Engineer: An arginine on a target loop sits among several side chains of our nanobody. The target is protein-L-isoaspartate carboxylmethyltransferase from Microbacterium sp.

Target sequence: MAFPNAQTLQTWVDEFRDLGYPSAGTLRVLARDGDAATEDGLLTVHLADAETSIYVEPESSASERWLITLEARDEPITLDPAAMLRLAGELASVSALCAFLEARSIAARADRTA

Starting nanobody: QVQLVESGGGLVQAGGSLRLSCAASGFWDRILKVHWYRQAPGKEREWVAAIQRLSGITHYADSVKGRFTISRDNAKNTVYLQMNSLKPEDTAVYYCNVLARVTRPEMEFYWGQGTQVTVSA

Here is the predicted structure of the unmutated complex.
Amino acid sequence: MAFPNAQTLQTWVDEFRDLGYPSAGTLRVLARDGDAATEDGLLTVHLADAETSIYVEPESSASERWLITLEARDEPITLDPAAMLRLAGELASVSALCAFLEARSIAARADRTA
Amino acid sequence: QVQLVESGGGLVQAGGSLRLSCAASGFWDRILKVHWYRQAPGKEREWVAAIQRLSGITHYADSVKGRFTISRDNAKNTVYLQMNSLKPEDTAVYYCNVLARVTRPEMEFYWGQGTQVTVSA
Repeated sequence: MAFPNAQTLQTWVDEFRDLGYPSAGTLRVLARDGDAATEDGLLTVHLADAETSIYVEPESSASERWLITLEARDEPITLDPAAMLRLAGELASVSALCAFLEARSIAARADRTA
Repeated sequence: QVQLVESGGGLVQAGGSLRLSCAASGFWDRILKVHWYRQAPGKEREWVAAIQRLSGITHYADSVKGRFTISRDNAKNTVYLQMNSLKPEDTAVYYCNVLARVTRPEMEFYWGQGTQVTVSA
């Protein structure tokens, strides 16, 4: 409906990767249904040194704003300083990804209305 | 395995109200977000509303804002969709769709079987 379909989201994620940002963790487009050309999805993020579940999606079907949800953890994590620095880099890249997706969403809506 | 059961559909006159339920027995604490979708005959499935299980943050499609309210009851492992001021164009099969943890960090979507809502003019 207002979400990009899963195929479009995959295209935008691929374009983001081509920009050469540091790793944003492992990014996977999760399609809501097997028909990626007609159904929406969301983006899941797997961080190298943490087991926190993270997903990325638009704020609403009418919004160009993309939000990151870090789910509650069952247990604490303990990281050495190098792992902590890697995590900080991954989180910065996820933030950049959301800014990129917002720009794509704005452009896509402008094209549909122009 | 996630078990989702929708209920509360039926026939109602325009202007009336219905409350749909989506019960998620056995999996509630693994559910991250619950969505309602609907599909009218000959049309593509469309998103209606969503709620994050823990935070309770809600989102609505423009076509239902102000008329529909999504809520959850953590004690009953159930999400509700209160539908007020119903219109014939709200006629559809309504589906519950959940995003749930399988294992950390893996997530999956699950669908219910659907419940029919029919709004007569």

Numbering runs sequentially along each chain, with no antibody scheme. What surrounds that arginine?

Analyst: It is target R32, met by binder H35, Y37, N97, F109 and W111. Beside it lies a face of target strands carrying L30, L42, H46 and Y55. Every structure and outcome here is computed, and no affinity is measured. Each mutant is compared with the reference, meaning the best design so far.

Engineer: What happens with L32Y in the binder's CDR1 together with L99G in CDR3?

Analyst: Predicted affinity decreases sharply. In the reference, binder L32 rests against target Y55 and E71, and L99 against target L42 and Y55. The mutant has no reliable pose. Glycine removes a hydrophobic side chain and tyrosine may crowd its neighbours, but the two effects can't be separated.

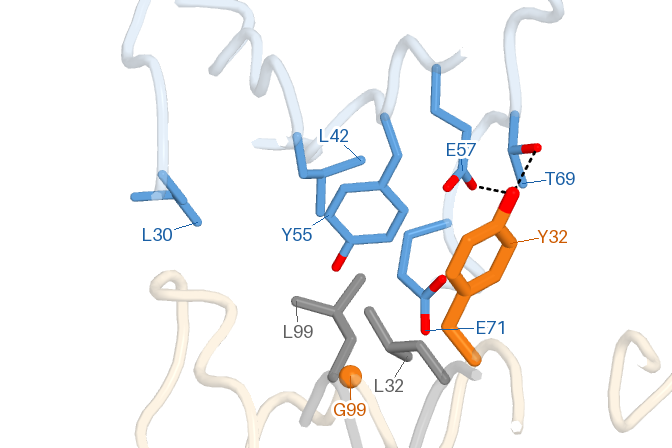
L32Y and L99G near target L42, Y55 and E71, with old side chains gray, new ones orange and target residues blue. Dashes in these pictures mark polar contacts in a single prediction; some don't hold up in repeat predictions, and the text doesn't count them.

Engineer: And L32K on its own?

Analyst: Predicted affinity decreases, again without a trustworthy pose. Lysine could in principle pair with target E71, but leucine's compact, nonpolar shape may better suit the space beside target Y55.

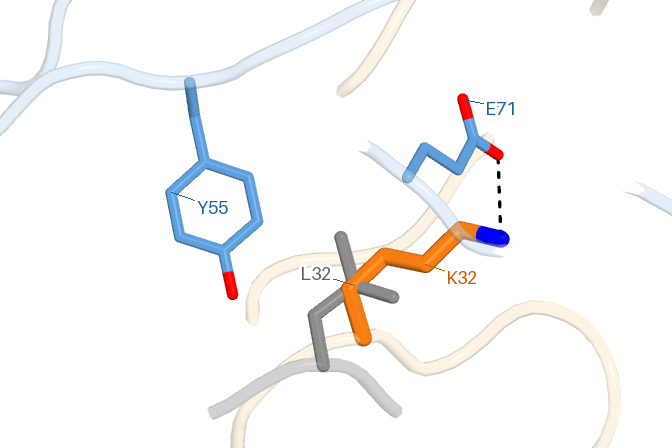
L32K beside target Y55 and E71.

Engineer: What about P105Y in CDR3?

Analyst: Predicted affinity increases, so this mutant becomes the reference. The proline touches only target H46. Tyrosine keeps that contact, reaches target E51 and T52, and hydrogen bonds through its backbone to target S53. The broad ring probably helps, as may the backbone NH that proline lacks. Binder R104 also switches its salt bridge from target D74 to E51.

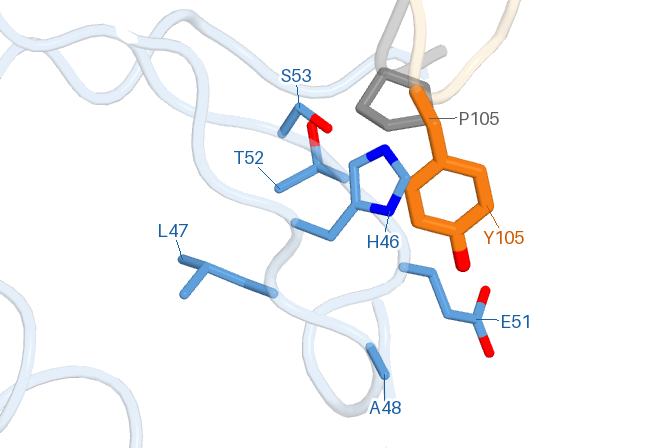
P105Y with target H46, E51, T52 and S53.

Engineer: How does E108N, further along CDR3, compare?

Analyst: Predicted affinity is about the same, and the edit is not kept. Either side chain only grazes target L30, so the charge seems to matter little here. Binder Y105 loses its contacts with target T52 and S53, without an evident cost.

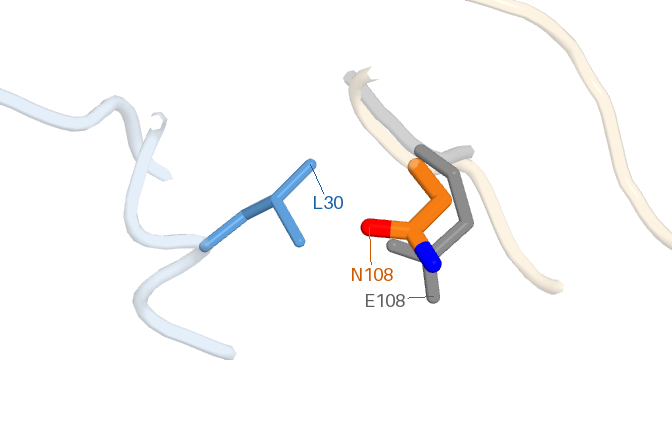
E108N next to target L30.

Engineer: What do D29R and V34S do together in CDR1?

Analyst: With this pair, predicted affinity increases, and both edits carry forward. Binder D29 has no lasting target contact, whereas R29 forms a salt bridge with target D74. Position 34 stays off the target as valine or serine. Binder R101 also gains hydrogen bonds to target T52 and the S53 backbone. Reversing a charge near an acidic loop is a plausible cause, but neither edit is tested alone.

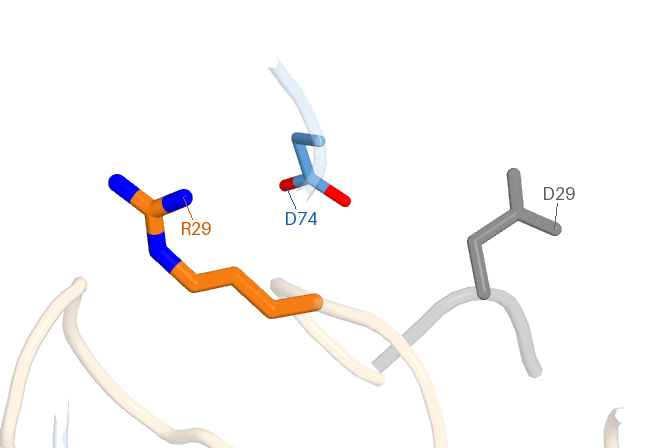
D29R near target D74, with the old binder laid onto the new pose.

Engineer: Suppose Y105P restores the proline in this background?

Analyst: There is a large decrease in predicted affinity. The tyrosine's contacts with target H46, E51, T52 and S53 all go, and proline makes no stable contact in their place. Binder R101 shifts its hydrogen bonds too. Tyrosine is thus favored over proline in both backgrounds.

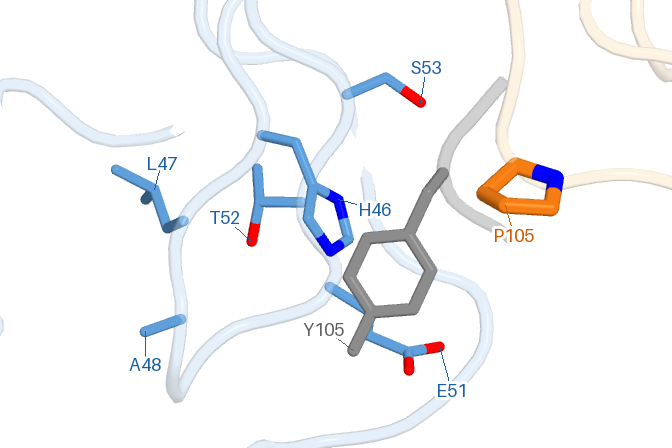
Y105P with target H46, E51, T52 and S53.

Engineer: What does L99I do in CDR3?

Analyst: Predicted affinity decreases steeply. Leucine lies against target L42 and Y55, while the isoleucine mutant can't be placed with confidence. The two residues are equally large and both hydrophobic, but isoleucine branches closer to the backbone, which suggests that shape matters here.

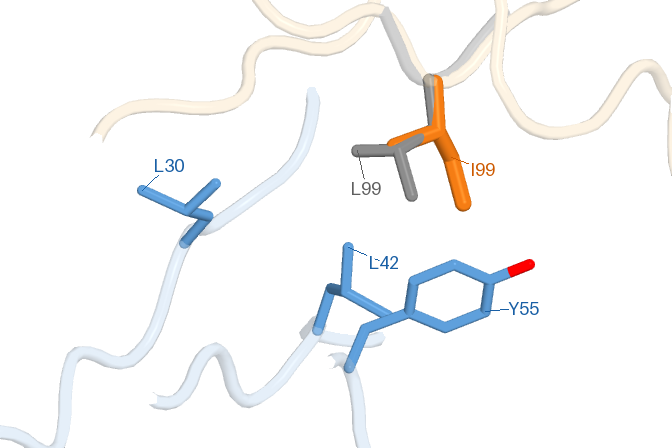
L99I among target L30, L42 and Y55.

Engineer: And L32P in CDR1?

Analyst: Predicted affinity decreases. In this reference the leucine touches target E71, and proline touches both E71 and Y55, so the local contacts don't explain the result. Binder R101 loses its hydrogen bond to target T52, and proline may constrain CDR1 unfavorably.

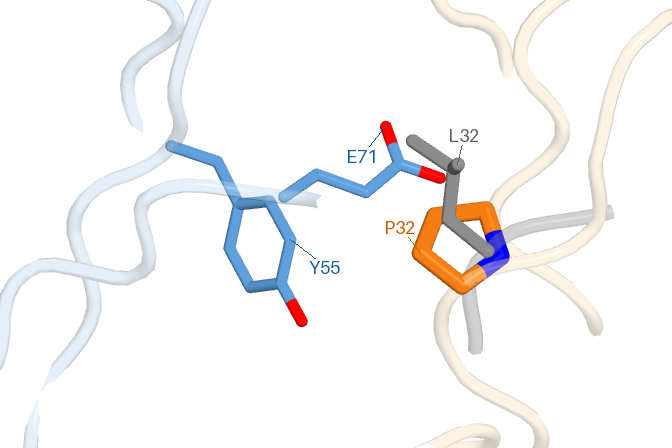
L32P beside target Y55 and E71.

Engineer: What comes of H35W, at the end of CDR1?

Analyst: An increase in predicted affinity makes this the new reference. Histidine only brushes target R32 in the preceding reference, while tryptophan packs against it. A large aromatic face suits arginine's flat, positive guanidinium group, which may explain the gain. Binder L32 also regains contact with target Y55.

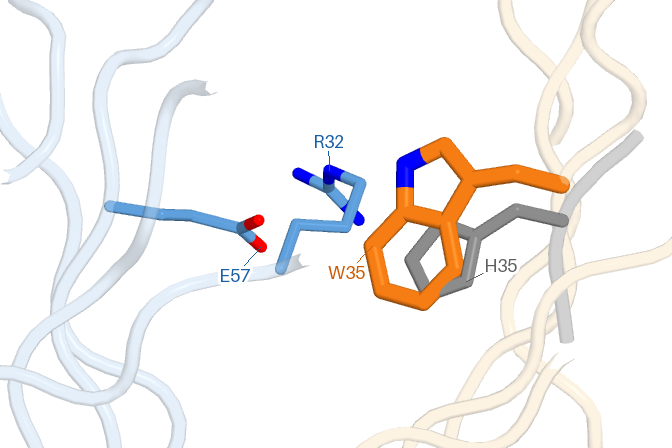
H35W with target R32 and E57.

Engineer: How about R53M with S55T, in the binder's CDR2?

Analyst: The pair leaves predicted affinity essentially unchanged, so the reference stands. Neither position engages the target consistently, before or after. The salt bridge from binder R104 to target E51 disappears, which suggests it is dispensable.

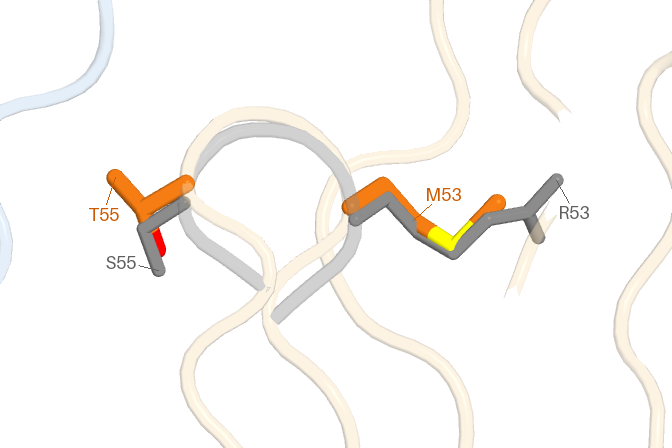
R53M and S55T, with no target residue close enough to draw.

Engineer: What is the effect of K33Y in CDR1?

Analyst: Predicted affinity decreases greatly. Lysine forms a salt bridge with target E57. Tyrosine hydrogen bonds to E57 and lies against it and target Y55, but carries no charge. Binder L32 also loses its packing on target Y55, and binder N97 its packing on target R32. The lost charge pair, the added bulk or both could be responsible.

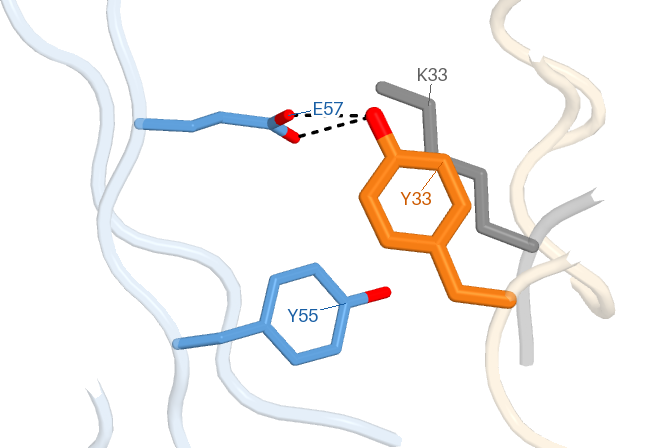
K33Y with target Y55 and E57.

Engineer: And the binder's R53M alone?

Analyst: Predicted affinity holds about level, and the edit is left out. Neither arginine nor methionine makes a persistent target contact here. Binder R30 trades its salt bridge with target D74 for one with E71, apparently an even exchange.

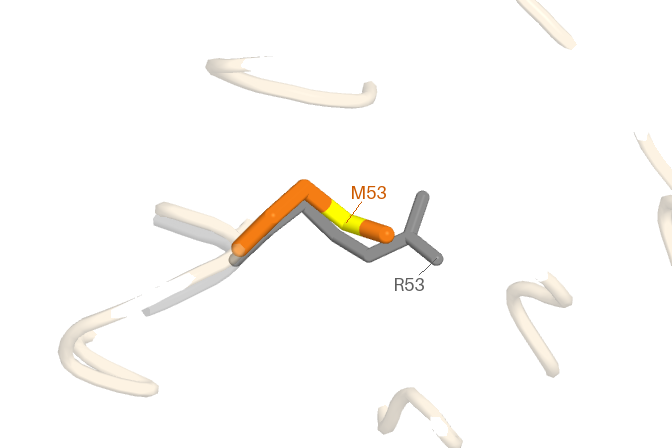
R53M, with no target residue within drawing distance.

Engineer: What does F109L do in CDR3?

Analyst: It brings a large decrease in predicted affinity. Phenylalanine spans target L30, A31, R32 and L42. Leucine keeps all but A31, while binder N97 stops packing on target R32 and binder R101 loses its bond to the target S53 backbone. The ring probably fills this spot and supports the surrounding loop in a way leucine can't.

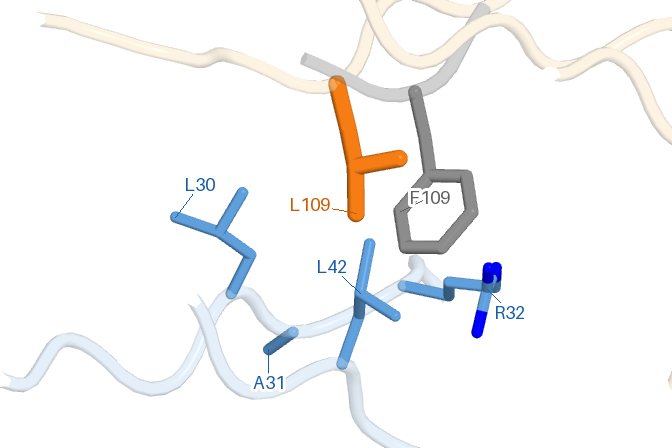
F109L among target L30, A31, R32 and L42.

Engineer: What about I57T in the binder's CDR2?

Analyst: No real change in predicted affinity follows, and the reference stays. Both residues remain clear of steady target contact. A salt bridge appears between binder E106 and target R28, but brings no discernible benefit.

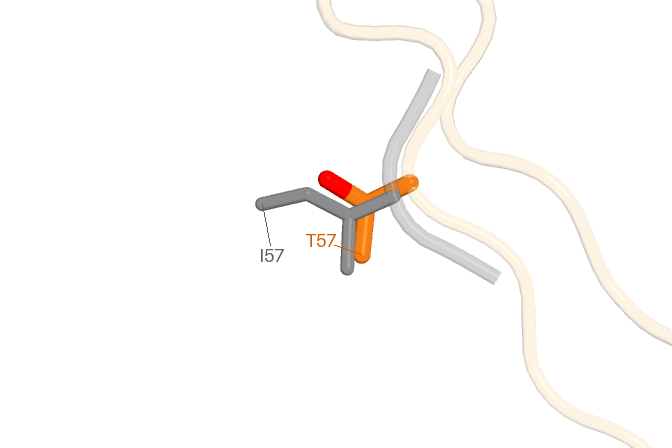
I57T, with no target residue near enough to show.

Engineer: And F109T in CDR3?

Analyst: Predicted affinity decreases markedly. Threonine touches target L30 and R32 and hydrogen bonds to the target A31 backbone, but no longer reaches target L42. Binder Y37 and N97 both stop packing on target R32. As with leucine, a smaller side chain seems unable to replace the ring, even with an added polar contact.

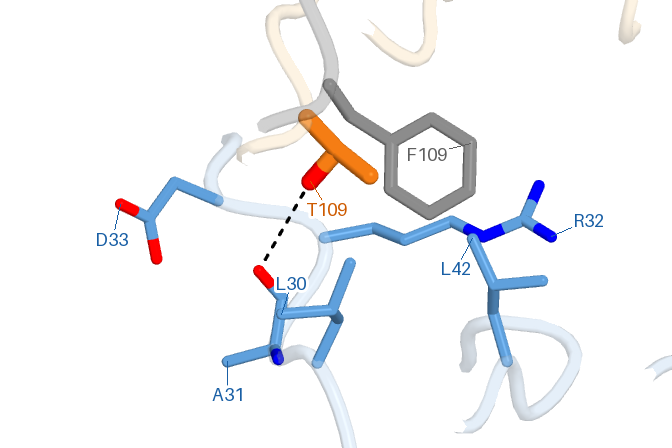
F109T with target L30, A31, R32 and L42.

Engineer: How does W28F in CDR1 fare?

Analyst: Predicted affinity stays much as it is, so the reference keeps its tryptophan. Neither ring makes regular contact with the target, which probably explains the tolerance.

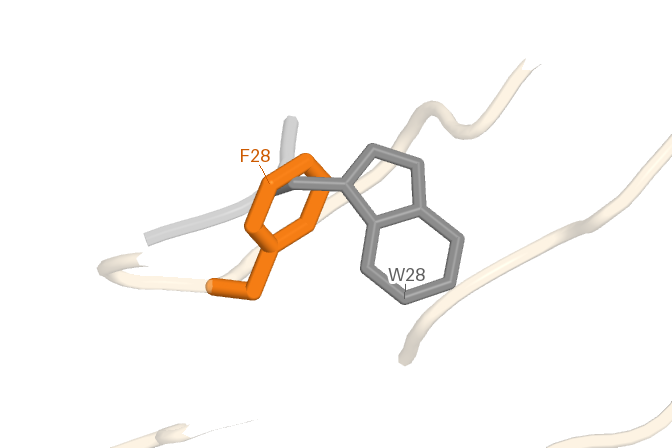
W28F, with no target residue close enough to appear.

Engineer: What happens with R101G in CDR3?

Analyst: Predicted affinity decreases. The arginine's hydrogen bond to the target S53 backbone is lost, and glycine offers no replacement. Binder Y105 also loses its contacts with target E51, T52 and S53. Arginine may help hold that tyrosine in place, or glycine may make the loop too flexible.

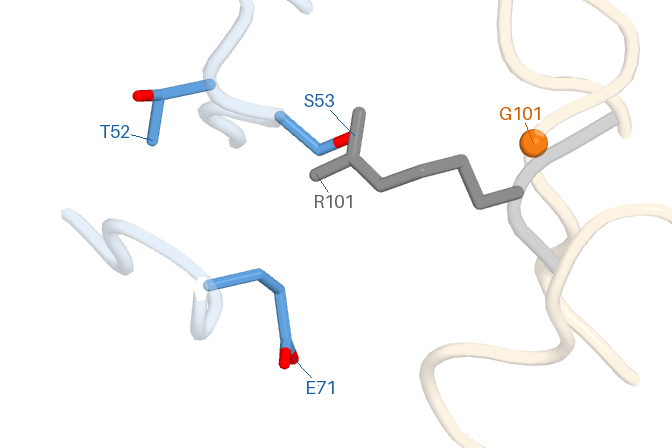
R101G near target T52, S53 and E71.

Engineer: Which design comes out best overall?

Analyst: The one carrying D29R, V34S, H35W and P105Y. Its predicted affinity is far higher than the starting nanobody's, and its interface is modelled with confidence.

Final sequence: QVQLVESGGGLVQAGGSLRLSCAASGFWRRILKSWWYRQAPGKEREWVAAIQRLSGITHYADSVKGRFTISRDNAKNTVYLQMNSLKPEDTAVYYCNVLARVTRYEMEFYWGQGTQVTVSA

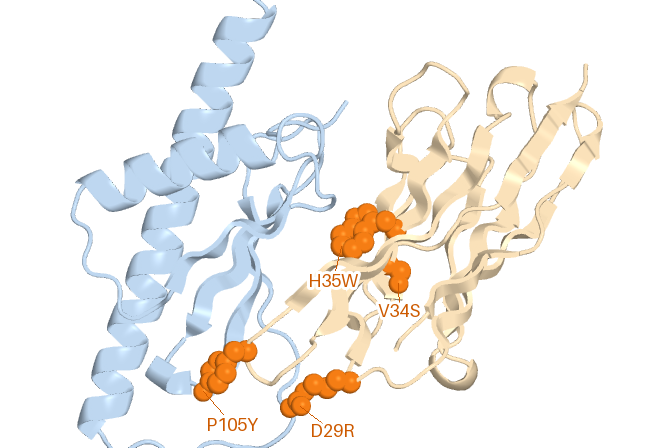
The final complex, with the target pale blue, the binder pale orange and side chains that differ from the start as orange spheres.

Engineer: So what does this target want from a binder?

Analyst: The predictions favor aromatic side chains around target R32, with W35 and F109 on the binder, and F109 also covering target L30 and L42. Binder Y37, N97 and W111 contact that arginine too, though no edit tests them. Near target H46 and residues 51 to 53, they favor binder Y105, with R101 beside it bonding to the target backbone.

Around target Y55, they favor leucines at binder positions 32 and 99; binder M107 also packs there, untested. Positive charge appears to suit the target's acidic residues, with binder K33 facing E57 and binder R29 facing D74, although the evidence for R29 is shared with V34S.

The models argue against shrinking binder F109, placing proline at 32 or 105, lysine at 32, isoleucine at 99, tyrosine at 33 or glycine at 101. Binder positions 28, 53, 55, 57 and 108 tolerate the substitutions tried, with no predicted gain.